# Redesigning a nanobody against a bacterial phosphatase

The target is a phosphatase from Gammaproteobacteria: MKVDLHTHSTVSDGELSPADLLGCACDAGVELLAITDHDTLDGYAQASSINSGCELLAGIELSTNWRSVGIHVVGLNISPDNPVLLEGIRQQKSARADRAATIAERLEKAGFPDTLAGAQLVAGKAILGRPHFATYLVESGQVKDIQTTFRKYLGRGKIGDVRENWAPLGDVIAWISAAGGHAILAHPAKYKLTNLKLEELVRDFRAEGGHALEVISGRQDSALTGRLARLAKRQGLMASAGSDFHQPSPHHAGPGEIDPLPQVCKPVWEAW

The starting nanobody, numbered sequentially along its chain: EVQLVESGGGLVQAGGSLRLSCVASGITIINDILAWYRQPPGNERDWVATIIDYHLIYADSVKGRFTVSRDNAKNTLYLQMNSLEPEDTATYYCWDYEPDIWGQGTLVTVSS

All structures and binding outcomes here are computed predictions, not measurements.

1. Ile30→Thr and His55→Phe. Binder Ile30, in CDR1, rests against target Lys190, and His55, in CDR2, hydrogen-bonds to target Thr135. Following these replacements, the binder is predicted to bind more tightly, and this mutant becomes the parent. Thr30 keeps the lysine contact, while Phe55 packs against target His132. Aromatic packing may be worth more here than the hydrogen bond, though either replacement could be responsible.

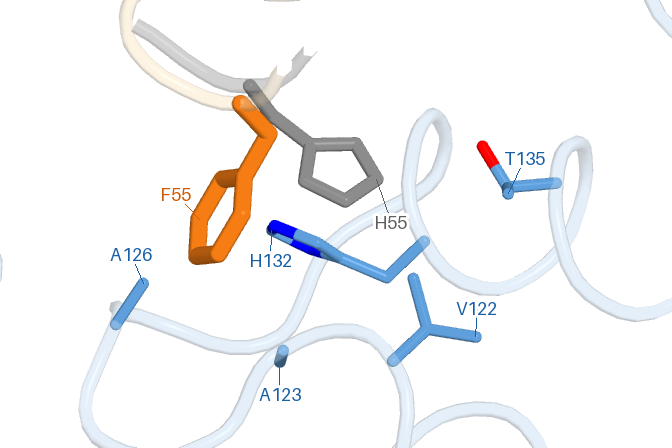
His55→Phe near target His132 and Thr135, with the old side chain gray, the new one orange and target residues blue. The close-ups each come from a single predicted structure, whose polar contacts are dashed; the text counts only contacts that most of the models share.

2. Tyr54→Ser, Phe55→Leu, Trp95→Met and Tyr97→Met. In CDR2, Tyr54 touches target His246 and His252, and Phe55 touches His132. In CDR3, Trp95 covers target Gln147, while Tyr97 meets Phe150, Gly155 and the Arg156 backbone. For this mutant, predicted binding strength shrinks sharply. No reliable complex emerges, perhaps because so much aromatic surface disappears at once.

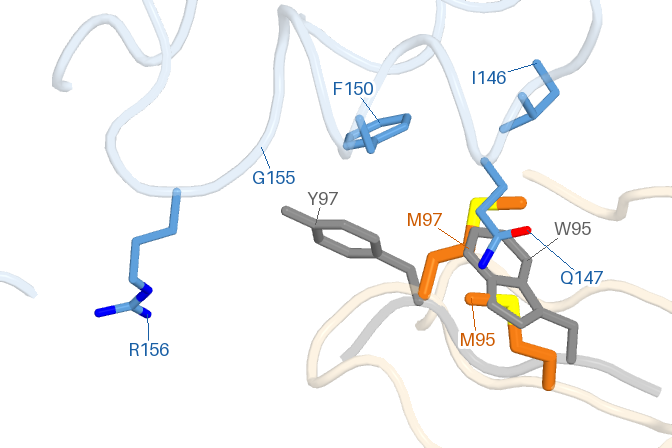
Tyr97→Met and Trp95→Met near target Gln147, Phe150, Gly155 and Arg156.

3. Ile33→Val and Trp95→Thr. Ile33, in CDR1, contacts target Pro131 and Phe150, and Trp95 lies on Gln147. Engineered into the parent, the pair tightens predicted binding and is carried forward. Thr95 only grazes Gln147, but that glutamine now hydrogen-bonds to the Val33 backbone and packs against binder Ala35 and Tyr37. The smaller side chains seem to let it settle closer.

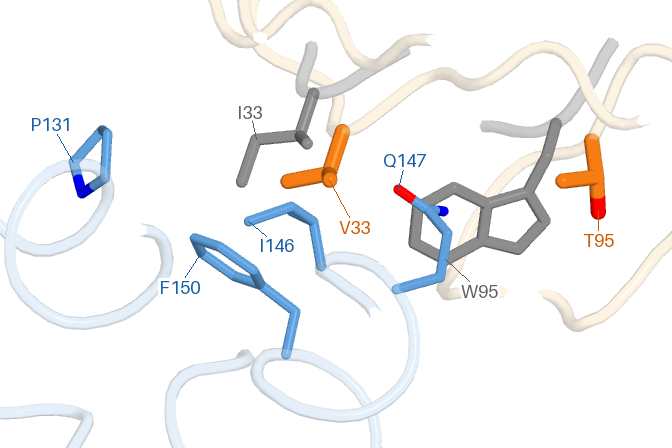
Ile33→Val and Trp95→Thr near target Pro131, Gln147 and Phe150.

4. Thr28→Asn, Val33→Ile, Tyr54→His and Pro99→Ala. Thr28, in CDR1, touches target Lys192, Val33 holds Gln147 and Phe150, and Tyr54 meets His246 and Gln247. Pro99, in CDR3, has no consistent partner. In this model, the replacements appear to leave the binder much worse at binding. It shifts position, losing the Val33 backbone bond and Tyr37's hold on target Asp145. The bulkier Ile33 is a plausible but unproven cause.

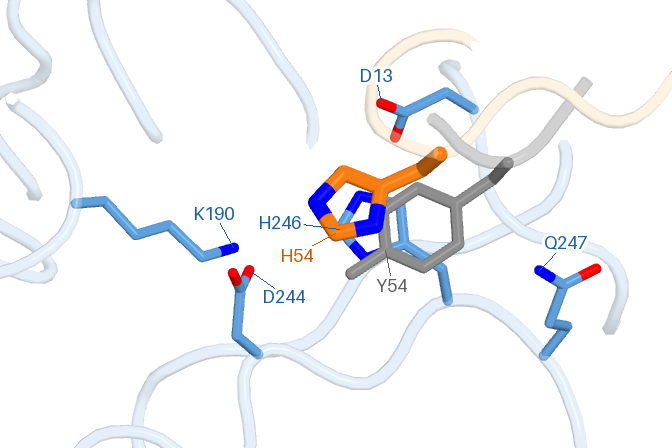
Tyr54→His near target Asp13, His246 and Gln247.

5. Ile52→Thr, Tyr54→Thr, Phe55→Met and Ile57→Phe, all in CDR2. Ile52 contacts target Pro131 and Phe150, Tyr54 contacts His246 and Gln247, Phe55 contacts Pro131 and His132, and Ile57 contacts Ile146. The predicted effect on binding: a probable severe impairment. The model finds no convincing placement, suggesting that this largely hydrophobic face cannot take so much reshaping.

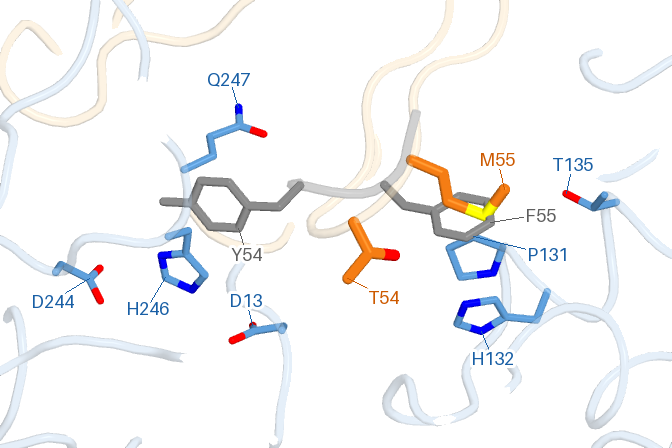
Tyr54→Thr and Phe55→Met near target Pro131, His132, His246 and Gln247.

6. Tyr54→His and Asp100→Glu. Tyr54 lies against target His246 and Gln247, and Asp100, in CDR3, forms a salt bridge with Arg151. The computed outcome for target engagement is a loss. His54 hydrogen-bonds to His246, but Glu100 touches Arg151 without the bridge, and binder Asp53 approaches target Asp13. Poorer charge pairing in this arrangement may explain the drop.

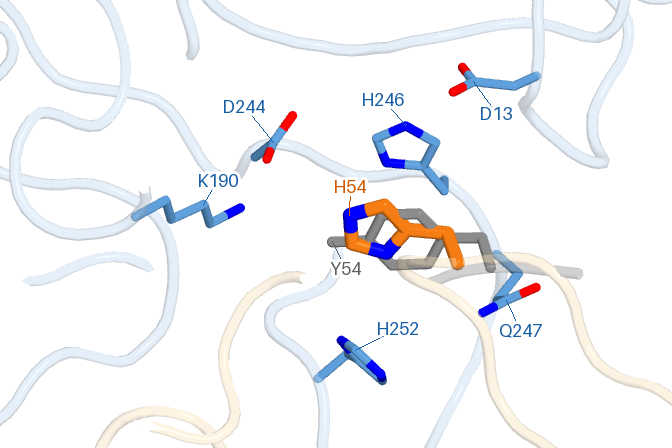
Tyr54→His near target Asp13, His246 and His252.

7. Thr30→Val and Asp100→His. Thr30 brushes target Lys192, and Asp100 pairs with Arg151. With these replacements, the binder is expected to bind less tightly. Val30 remains peripheral, and His100 hydrogen-bonds to the arginine. A largely neutral histidine is probably a poor substitute for an acid, even with a new salt bridge between binder Glu98 and target Lys158.

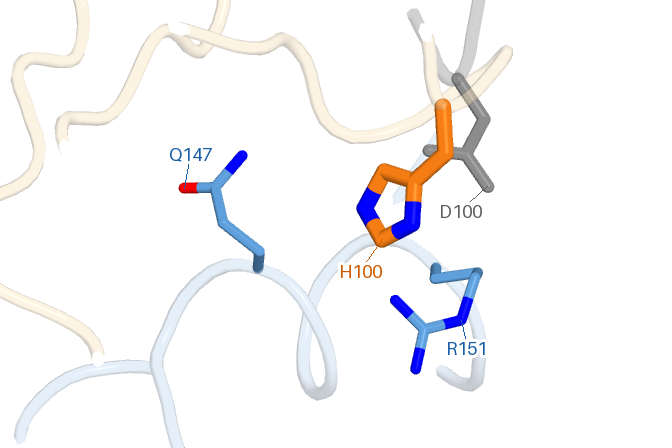
Asp100→His near target Gln147 and Arg151.

8. Ile52→Val and Ile57→Thr. Ile52 sits on target Pro131 and Phe150, and Ile57 on Ile146. For this mutant, the modelled strength of binding falls steeply. Both new residues keep the same partners, so the contacts do not explain the result. Smaller side chains, one of them polar, may simply fill this hydrophobic patch less well.

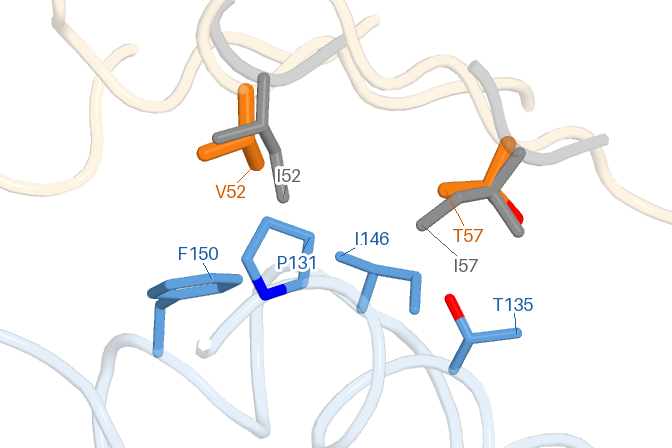
Ile52→Val and Ile57→Thr near target Pro131, Ile146 and Phe150.

9. Thr50→Ala and Asp96→Phe. Thr50, in CDR2, touches target Ile146 and hydrogen-bonds to Gln147, while Asp96, in CDR3, skims Gln147 and Arg151. Built into the parent, the pair loosens predicted binding. Ala50 still reaches Ile146 but has no hydroxyl for Gln147, and Phe96 adds little contact. The missing hydrogen bond is a likely cost.

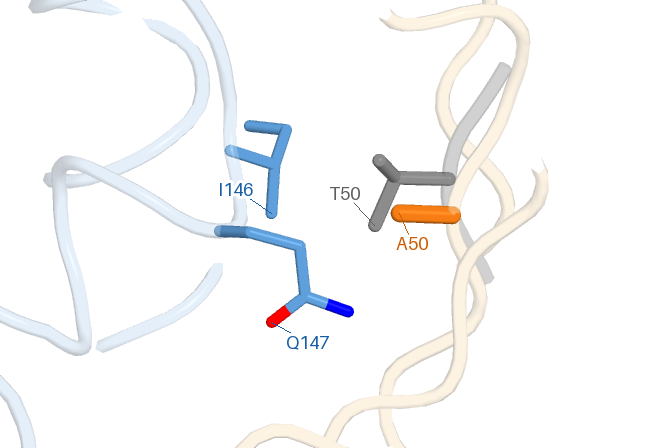
Thr50→Ala near target Ile146 and Gln147.

10. Thr28→Asp, Leu34→Pro, Tyr54→His and Asp100→Glu. Thr28 touches target Lys192, and Leu34, in CDR1, grazes Gln147. Tyr54 meets target His246 and Gln247, and Asp100 pairs with Arg151. In this model, the binder appears better at binding, and the mutant becomes the parent. Glu100 holds the salt bridge, the His54 backbone bonds to Gln247, and binder Lys63 pairs with target Glu139. Only Asp28 and Pro34 separate this from mutant 6, so one or both make the difference. Neither makes much contact, so they may act through the shape of CDR1.

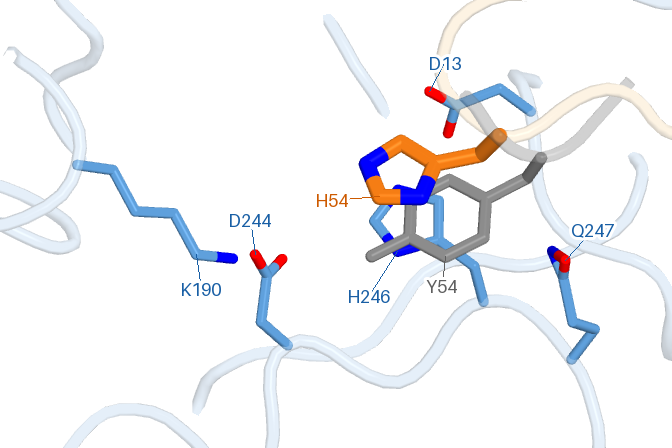
Tyr54→His near target Asp13, His246 and Gln247.

11. Pro34→Ser, Phe55→Tyr, Ile57→Thr and Tyr97→Leu. Pro34 brushes target Gln147, Phe55 contacts Asp13, Pro131 and His132, and Ile57 contacts Ile146. Tyr97 spans target Gln147, Phe150, Arg151 and Gly155, hydrogen-bonding to Arg151 and Arg156. The modelled effect on binding: probably a major impairment. Tyr55 gains a bond to target Thr135, but Leu97 loses the tyrosine's hydrogen bonds, and Val33 and Thr50 release Gln147. That unravelled polar network probably contributes.

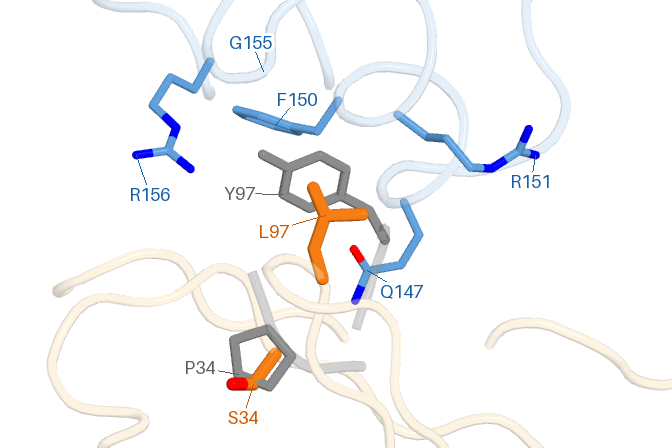
Tyr97→Leu and Pro34→Ser near target Gln147, Phe150, Arg151 and Arg156.

12. Leu56→Thr and Tyr97→Ser. Leu56, in CDR2, rests on target Gln247, and Tyr97 reaches from Gln147 across Phe150 to Arg156. The predicted outcome for engagement is a loss. Both new side chains make only glancing contact, and His54 loses its bond to Gln247. Serine has a hydroxyl, but apparently lacks the ring and reach that suit this site.

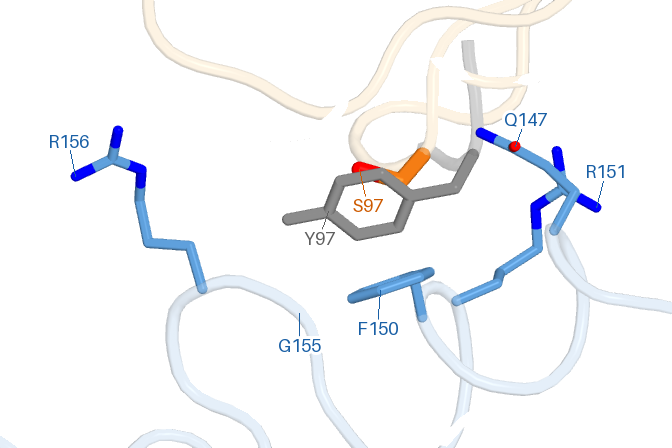
Tyr97→Ser near target Phe150, Arg151 and Arg156.

13. Ile52→Lys and Leu56→Thr. Ile52 nestles among target Pro131, Ile146 and Phe150, and Leu56 touches Gln247. Following these replacements, the binder is predicted to bind far less tightly. No dependable complex forms. Since mutant 12 still docks with Thr56, suspicion falls on Lys52, which would put a charge among nonpolar side chains.

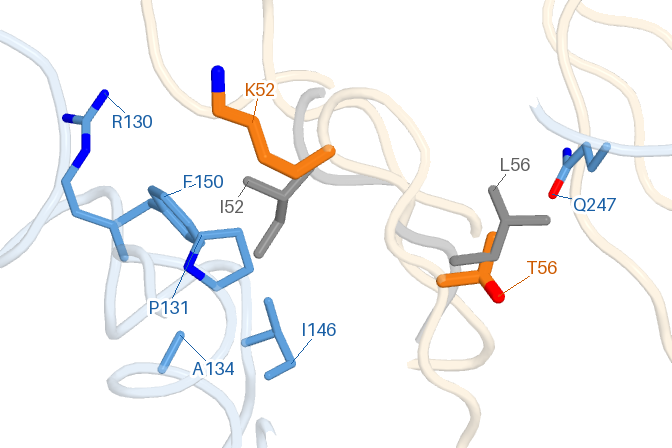
Ile52→Lys and Leu56→Thr near target Pro131, Ile146, Phe150 and Gln247.

14. Asn31→Trp, Pro34→Tyr, Ile52→Tyr and Phe55→Leu. In CDR1, Asn31 skims target Lys192 and Pro34 skims Gln147. Ile52 fills the patch at target Pro131, Ile146 and Phe150, and Phe55 covers Asp13, Pro131 and His132. For this mutant, computed binding strength drops sharply. The binder finds no settled position, perhaps because the large new rings crowd the interface.

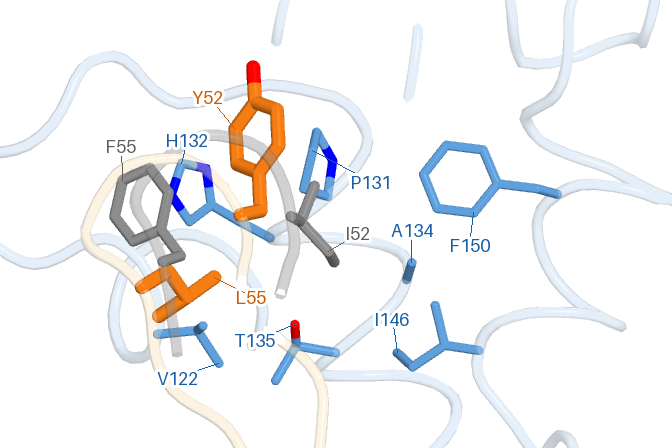
Phe55→Leu and Ile52→Tyr near target Pro131, His132, Ile146 and Phe150.

15. Asn31→Leu, Asp32→His, Ile57→Leu and Glu100→Thr. Asn31 brushes target Lys192, and Ile57 touches Ile146. Asp32, in CDR1, and Glu100 form salt bridges with target Arg156 and Arg151, respectively. Introduced into the parent, the set greatly loosens predicted binding. Leu57 keeps its partner, but both bridges vanish and Tyr97 loses part of its grip. Removing the acids that face these arginines is the likeliest reason.

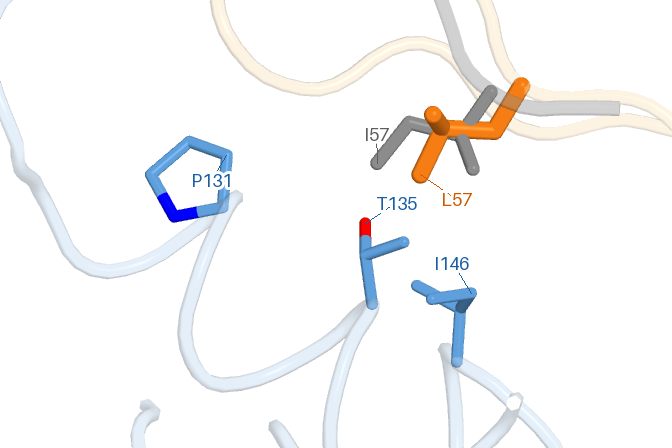
Ile57→Leu near target Pro131, Thr135 and Ile146.

The best design is mutant 10, which includes the replacements from mutants 1 and 3. It is predicted to bind far better than the starting nanobody, with a confidently modelled interface.

Its sequence: EVQLVESGGGLVQAGGSLRLSCVASGIDITNDVPAWYRQPPGNERDWVATIIDHFLIYADSVKGRFTVSRDNAKNTLYLQMNSLEPEDTATYYCTDYEPEIWGQGTLVTVSS

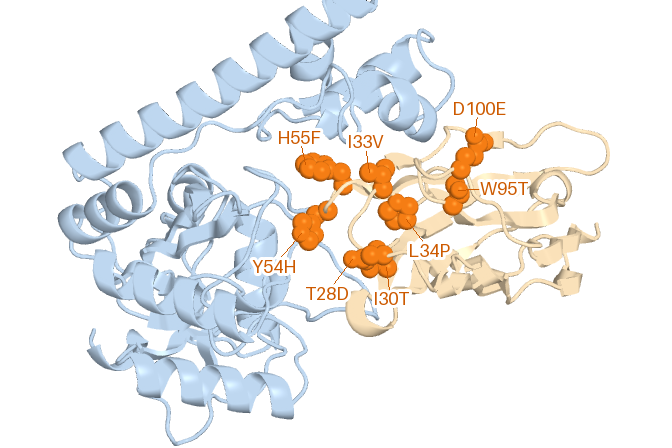
The final complex, with the target pale blue, the binder pale orange and side chains that differ from the start as orange spheres.

What does this target want? Most replacements come in groups, so single-position preferences are inferences. The predictions favor hydrophobic cover for target Pro131, His132, Ile146 and Phe150, supplied by binder Ile52, Phe55 and Ile57 with framework Trp47. Around target Gln147, they favor compact residues at binder positions 33 and 95, a hydroxyl at 50, and Tyr37 bonding to nearby Asp145. Binder His54 and Leu56 suit the target's His246 and Gln247 in a design that also carries Asp28 and Pro34.

Along the target's basic stretch, the predictions favor binder Tyr97 for both packing and hydrogen bonding, with acids at 32, 98 and 100 facing target Arg156, Lys158 and Arg151. They argue against changing the size or polarity of Ile52 and Ile57, crowding Gln147, stripping the ring from position 97, or neutralizing the acids that meet the arginines.